The target was a DUF4157 domain-containing protein from Comamonas, possibly a single domain of it.

Target sequence: MLWRRLLPAEQGFVLQHFGAQQGGWLAQQVRLGLRRVGDTRRALCLNGGWLSFPRACYGGASLQAPLRLDHAAVAGLFAHELLHQLQRSQGLPVTRQAVALHARQLLPGWLGGRDPYAYRAGHSARERLRQFWQAQVEQQAQMWQDHVQALVAGRPDPAWAGVARAVQAGRLRRR

Starting minibinder sequence: SEEDMDYLDRQLEGVDIVVYPLYRAALAIFGEEEEDYLKDFFDKLRWFLYALTIYIFEKEKANR

The two are predicted to dock like this:
Amino acid sequence: MLWRRLLPAEQGFVLQHFGAQQGGWLAQQVRLGLRRVGDTRRALCLNGGWLSFPRACYGGASLQAPLRLDHAAVAGLFAHELLHQLQRSQGLPVTRQAVALHARQLLPGWLGGRDPYAYRAGHSARERLRQFWQAQVEQQAQMWQDHVQALVAGRPDPAWAGVARAVQAGRLRRR
Amino acid sequence: SEEDMDYLDRQLEGVDIVVYPLYRAALAIFGEEEEDYLKDFFDKLRWFLYALTIYIFEKEKANR
């Protein structure tokens, strides 16, 4: 078996952060797999909710064990890929923008290369929500990752409240 | 389907298999003093090829 459904602890995580409606849908759609080779620091989000994580992200380095969601970096990474699946469900061009993003990263810095994950954090819940709605798909996923990673690390930030409500309502764009 | 995802995952592993020898060849040509730069460049190339592979797979599946 190269792929599995979410385990109960993982389902609880998804429901906690995405809410009952969006999280329930995600928990039913998502499949987890192992990355066999390549970059051990990153995950992949395949179409249809198929997420491939490095072996080290799983307890005991085993697909049959839960993701290490008590580790902020792993929790953030899982949240990031889950948001991409929600974005795809709403027709946002996740894969097409990923191709453009990685093509740009091959350019030397003097040709205008930028960190496509960078964003300027708004100070209020309303301001940060506007930034989230206006962000490109990778920036949205990075913002969500930063929010969840901070929560798991015990550093909640009230300025995410607007974004959290929007995500739980399935509102990834302003109307 | 799981079959389609297993196929795609194997194609992504194929990217790793091709890119690593290219990295090793470049390291031999340019020398170990360029190792950090070469690692960074080939990592970016690898991720571009992953994204392209997934995109082509999605387009092919949509056209069935």

All structures and binding changes here were computed by a model that judged predicted interfaces, and none was measured.

Design 1 made the swaps E2A, E13Y, D16N and E58M in the starting binder. Glu2 had rested on target Trp3 and Trp50, Glu13 on target Val37, and Asp16 had hydrogen-bonded to the target backbone at Gly38. Glu58 had bridged to target Arg88, hydrogen-bonded to Thr95 and touched Asn47. The prediction for binding was unfavorable, and the parent stayed. No reliable pose emerged. Methionine could not have kept the salt bridge, but any of the swaps might have mattered.

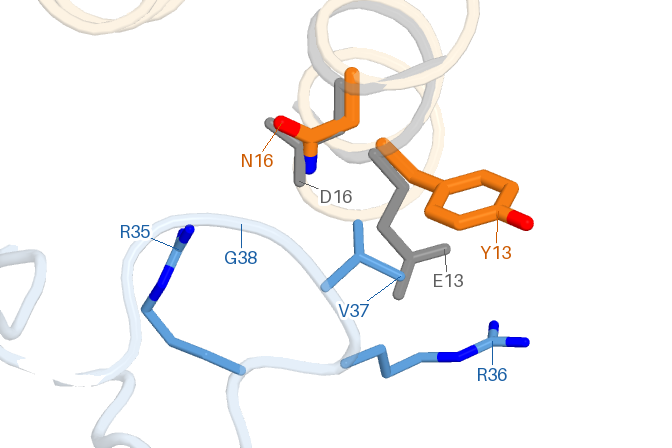
E13Y and D16N laid onto the parent's pose near target Val37 and Gly38, with old side chains gray, new ones orange and target residues blue. These views use one predicted model apiece and draw its polar contacts as dashes; the text counts only contacts that most of the models share.

Design 2 combined D9E and A51L. Binder Asp9, in the first helix, had grazed target Trp3 and Arg36, while Ala51, in the second, sat on target Ala98 and Val99. Predicted affinity was higher, and this became the parent. Glu9 reached target Arg36 and Leu46, and Leu51 added target His102, which binder Trp47 released along with its hydrogen bond to target Asp39. Both longer side chains probably filled space, though their shares could not be separated.

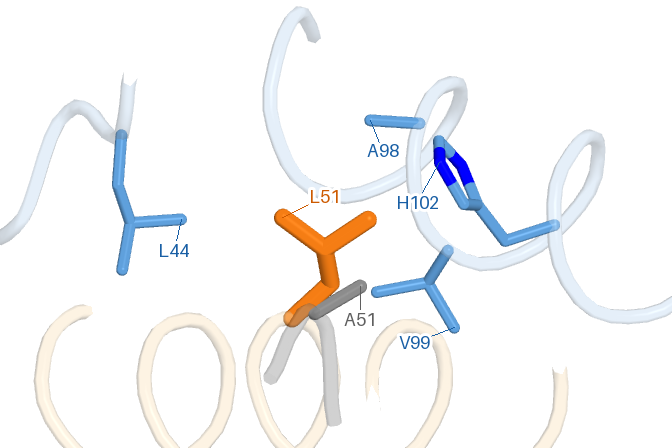
A51L beside target Ala98, Val99 and His102.

Design 3 carried E9N, E13D, F48Y and Y50L. Binder Glu9 had touched target Arg36 and Leu46, and Glu13 target Val37. Phe48 had nestled among target Val99, His102, Ala103 and Leu106, while Tyr50 lay on target Val37 and Gly38, bonding to the latter's backbone. The modelled grip loosened sharply, and the swaps were dropped. The binder found no dependable placement, perhaps because Leu50 could not make that bond or Tyr48 put a hydroxyl into a largely nonpolar patch.

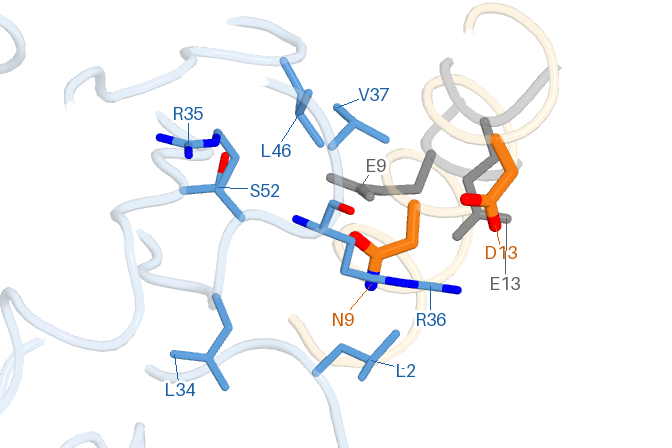
E9N and E13D laid onto the parent's pose near target Arg36, Val37 and Leu46.

Design 4 tried F41M and R46L. Binder Phe41 had leaned on target Leu106, and Arg46 had only brushed target Gly38 and Asp39. Under these swaps, predicted affinity held about steady, and the parent was retained. The pose shifted, with Leu46 of the binder meeting target Val37 and Leu44 and Met41 making no lasting contact. One nonpolar contact may have offset another.

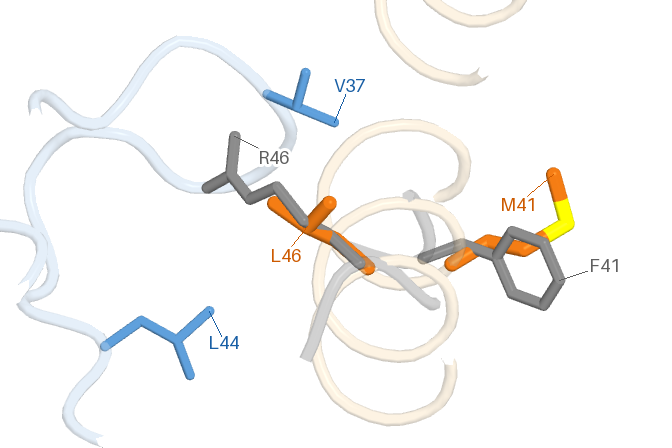
R46L and F41M near target Val37 and Leu44, with the old binder laid onto the new pose.

Design 5 made L51R alone, where the leucine had covered target Ala98, Val99 and His102. The swap was predicted to weaken binding and was discarded. Arg51 kept only Val99, suggesting that a long, charged side chain suited this face of the target helix poorly.

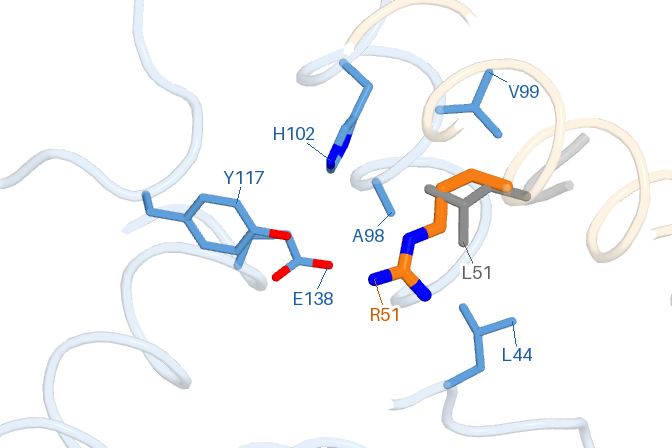
L51R beside target Ala98, Val99 and His102.

Design 6 paired R46Y with F48L. Binder Arg46 had lain at the edge of target Gly38 and Asp39, and Phe48 against target Val99, His102, Ala103 and Leu106. The computed effect was strongly unfavorable, leaving the parent in place. No trustworthy pose formed. Leucine may have underfilled the ring's site, although Tyr46 could also have been responsible.

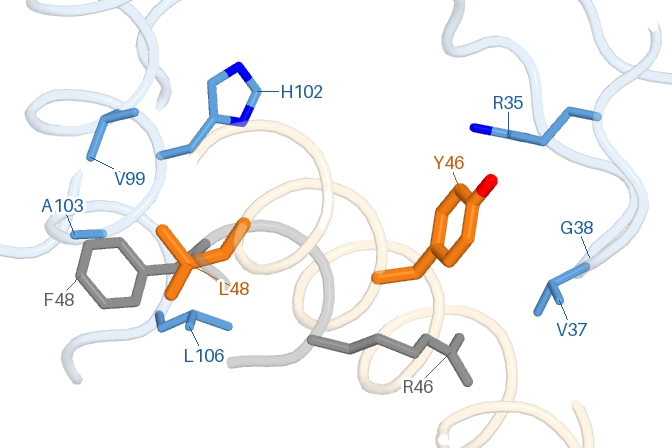
F48L and R46Y with target Gly38, Val99, His102 and Leu106.

Design 7 introduced E2Q and D6Q. Binder Glu2 had touched target Trp3 and Trp50, and Asp6 had skimmed target Leu2 and Trp3. Predicted affinity was similar to the parent's, and neither swap was kept. Neither glutamine held a contact, and binder Leu51 and Glu58 lost packing on target Val99 and Thr95, respectively. The acids at this end apparently contributed little.

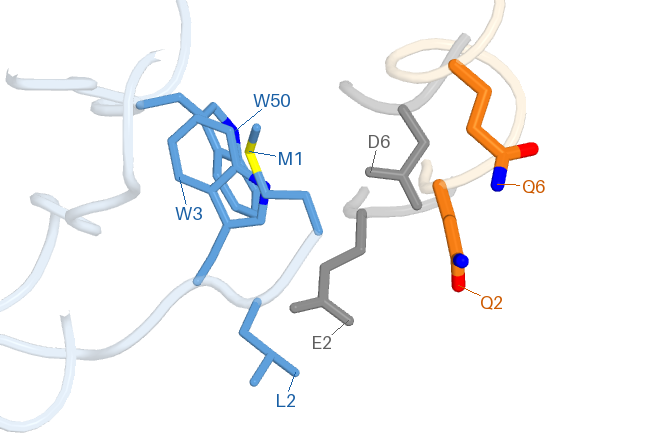
E2Q and D6Q near target Leu2, Trp3 and Trp50.

Design 8 made E2H and D16E. Binder Glu2 had lain on target Trp3 and Trp50, while Asp16 had scarcely reached target Val37 and Gly38. The modelled grip tightened, and this became the parent. His2 settled on target Met1 and Glu16 on target Gly38, though binder Glu58 stopped packing on target Thr95. Glutamate's extra reach may have helped, but neither swap was tested alone.

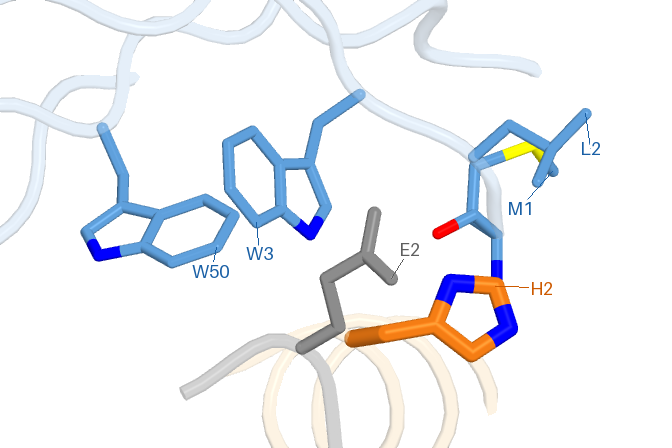
E2H near target Met1, Trp3 and Trp50.

Design 9 combined E9M, E13L, L51I and L52S. Both binder glutamates had touched target Val37, Leu51 had met target Ala98 and His102, and Leu52 had grazed target Val99. Predicted affinity went down steeply, and the parent stayed. Met9 moved to target Trp3, Leu13 hardly reached Val37, and Ser52 still grazed Val99. Ile51 added Val99, but binder Phe48 lost it, and Tyr50 lost its hold on target Gly38. These indirect losses may have outweighed the gains.

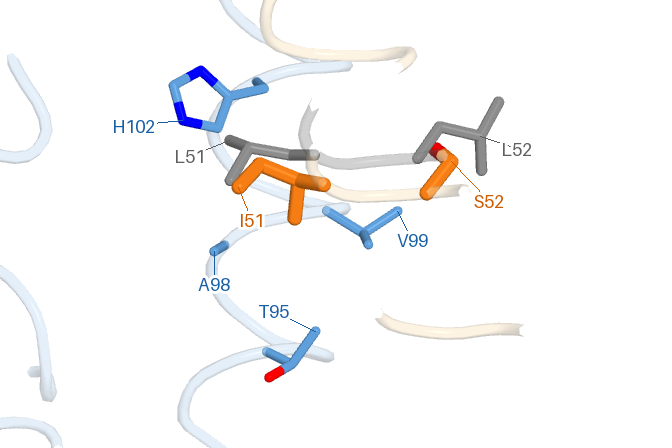
L51I and L52S beside target Ala98, Val99 and His102.

Design 10 tried H2M and E13W, at binder positions that had touched target Met1 and Val37, respectively. The pair was predicted to weaken binding greatly and was dropped. Both contacts survived, and Met2 added target Trp3. However, binder Tyr50 lost its bond to target Gly38, Tyr55 left target Val99, and Glu58 lost a hydrogen bond to target Asn47. The bulkier residues may have unseated the second helix.

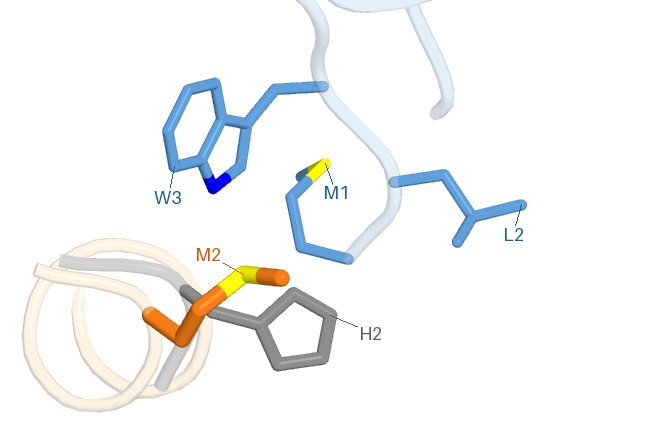
H2M near target Met1, Leu2 and Trp3.

Design 11 carried E9W and E13F, replacing the binder glutamates that lay on target Val37. The prediction was very unfavorable, and the parent remained. No credible pose was found, possibly because two large rings crowded the target loop or because the acids had complemented its arginines.

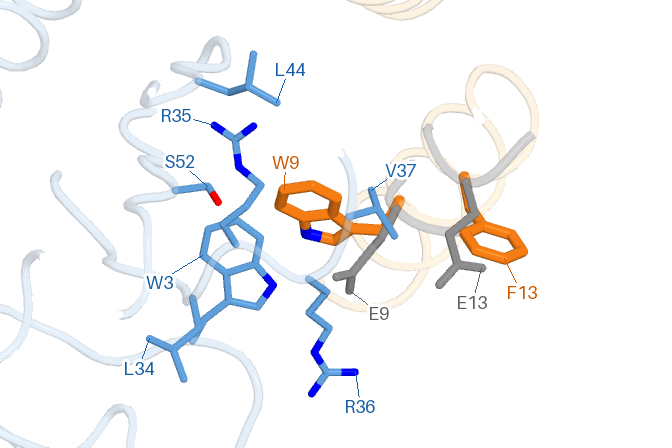
E9W and E13F near target Arg35, Arg36 and Val37.

Design 12 paired E13K with K44M. Binder Glu13 had contacted target Val37, and Lys44 target Gln105. Computed affinity was far lower, so both were discarded. With no reliable pose, the cause stayed unclear, though Lys13 might have been repelled by target Arg35 and Arg36.

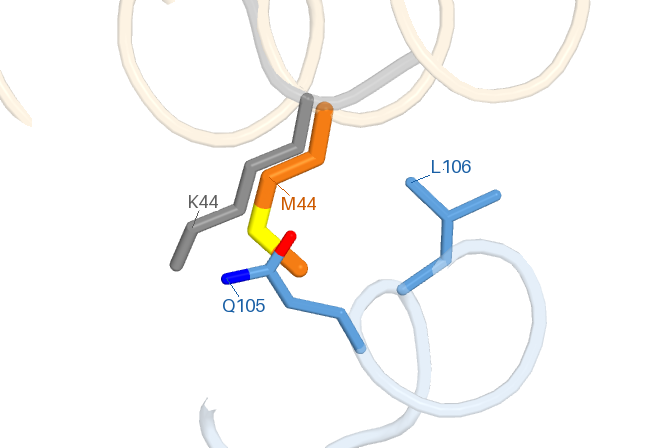
K44M laid onto the parent's pose beside target Gln105 and Leu106.

Design 13 made H2I and W47Q. Binder His2 had touched target Met1, and Trp47 had spread over target Asp39, Arg42 and Leu44. The predicted grip neither tightened nor loosened appreciably, and the parent was kept. Ile2 found target Trp50 and Gln47 target His102. Binder Asp43 and Arg46 lost salt bridges to target Arg42 and Asp39, while binder Tyr50 and Glu58 gained packing, which perhaps compensated.

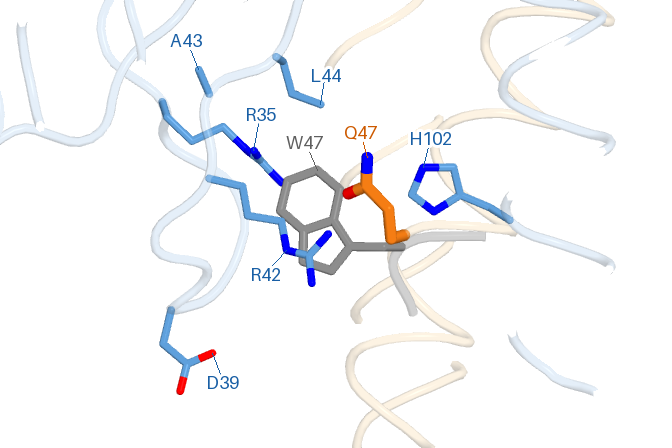
W47Q among target Asp39, Arg42, Leu44 and His102.

Design 14 combined L45I, F48Y, L51G and Y55N. In the binder's second helix, Leu45 had met target Leu106, Phe48 the patch from Val99 to Leu106, Leu51 target Ala98 and His102, and Tyr55 target Thr95, Arg96 and Val99. Under these swaps, expected affinity fell sharply, and none was kept. No convincing pose remained. Much nonpolar surface had been removed, and glycine may also have destabilized the helix.

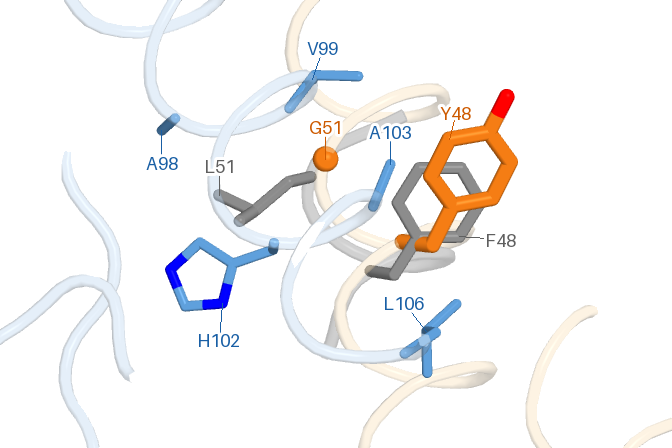
F48Y and L51G laid onto the parent's pose beside target Ala98, Val99, His102 and Leu106.

Design 15 made only L51V, where leucine had touched target Ala98 and His102. This was predicted to weaken binding severely, and the parent stayed. The model could not place the binder with confidence. Since the smaller alanine had supported a pose in the starting design, valine's branching near the backbone, awkward in a helix, probably mattered alongside its shorter reach.

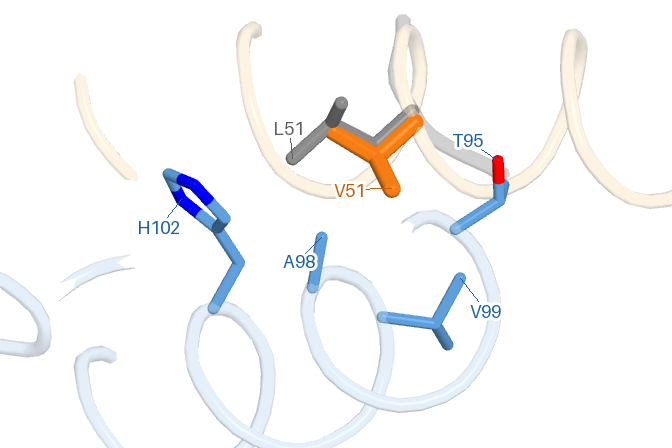
L51V beside target Ala98, Val99 and His102.

Design 16 tried K44R and E58D. Binder Lys44 had rested on target Gln105, while Glu58 had hydrogen-bonded to target Asn47 and Thr95 and bridged to Arg88. The modelled effect was strongly unfavorable, and the pair was dropped. No dependable pose appeared, although both charges were preserved. Aspartate may have been too short for those partners, but Arg44 could not be excluded as the cause.

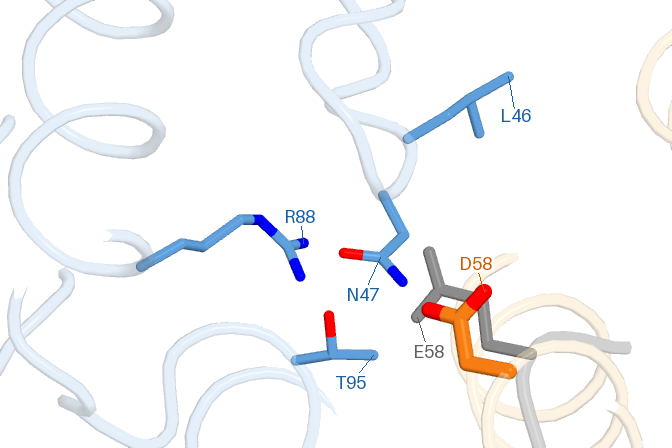
E58D among target Asn47, Arg88 and Thr95.

Design 17 made Y50H alone. The binder's tyrosine had lain on target Gly38 and hydrogen-bonded to its backbone. Predicted affinity was higher, and this became the parent. His50 touched target Gly38 and Asp39 and bonded to the Asp39 backbone, as binder Glu16 now did too. Binder Glu9 gained target Met1, although Trp47 left target Leu44 and Arg46 neared the like-charged target Arg41. The smaller polar ring seemed to let the loop sit closer.

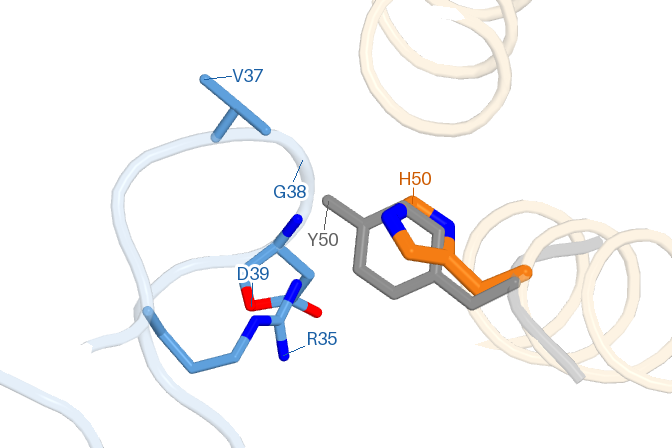
Y50H beside target Gly38 and Asp39.

Design 18 carried Q11K, E13Y, E34K and K61V, all at binder positions that had no persistent target contact in the parent. The modelled grip tightened, and this became the parent. Only Tyr13 reached the target, grazing Gly38, while binder Glu58 regained packing on target Thr95. These small changes did not clearly explain the gain. E13Y had also appeared in design 1, so its effect depended on context or was masked by other swaps.

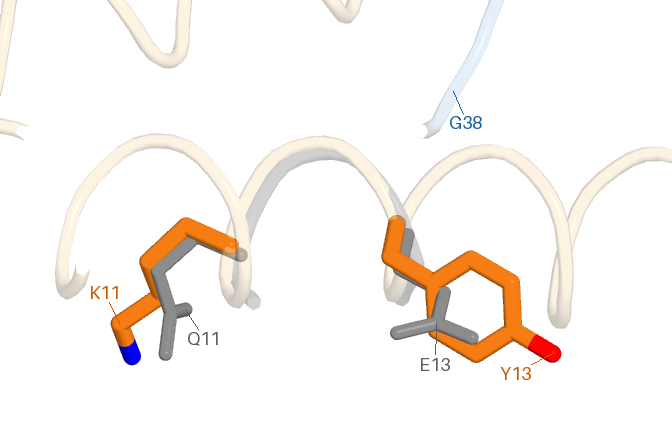
E13Y and Q11K, with target Gly38.

Design 19 paired E9H with D43Y. Binder Glu9 had touched target Met1 and Val37 and bridged to Arg36, and Asp43 had bridged to target Arg41 and Arg42 while lying near Asp39. Predicted affinity went down, and the parent stayed. His9 moved to target Trp3, and Tyr43 lay against Arg41 and Arg42, hydrogen-bonding to the latter. Binder His2 lost its bond to target Met1, and Ile54 left target Leu44. The new contacts probably failed to repay the lost salt bridges.

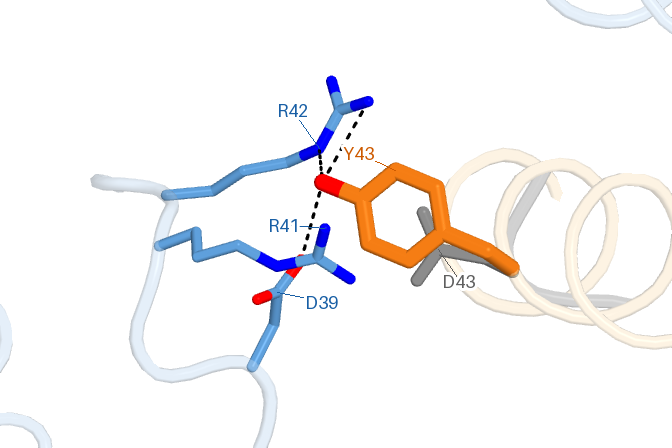
D43Y beside target Asp39, Arg41 and Arg42.

The best overall was design 18, which carried E2H, D9E, Q11K, E13Y, D16E, E34K, Y50H, A51L and K61V. It had a confidently modelled interface and was predicted to bind far better than the start.

Final sequence: SHEDMDYLERKLYGVEIVVYPLYRAALAIFGEEKEDYLKDFFDKLRWFLHLLTIYIFEKEVANR

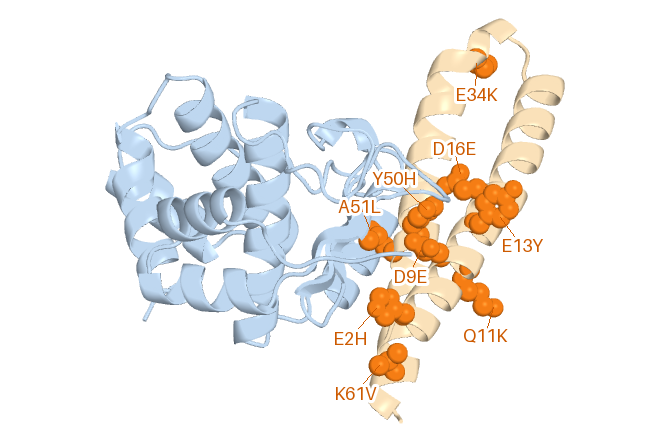
The final complex, with the target pale blue, the binder pale orange and side chains that differ from the start as orange spheres.

The predictions favored a largely nonpolar binder face, formed by Leu45, Phe48, Leu51 and Tyr55, against the target helix from Thr95 to Leu106, with binder Met5, Leu8 and Ile54 covering target Leu44 and Leu46. The clearest single-swap evidence was for leucine over arginine or valine at binder position 51, and for histidine over tyrosine at 50, beside the target's Gly38 and Asp39 backbone.

Around that core, the model favored acids with enough reach: binder Glu58 for target Asn47, Arg88 and Thr95, Glu9 for target Arg36, Asp43 for target Arg41 and Arg42, and Glu16 for the loop backbone. Binder positions 2, 6, 41, 46 and 47 appeared more tolerant. The changes to avoid were replacing Phe48, shortening or neutralizing Glu58, and putting large rings at both 9 and 13, though each was tested only in combination.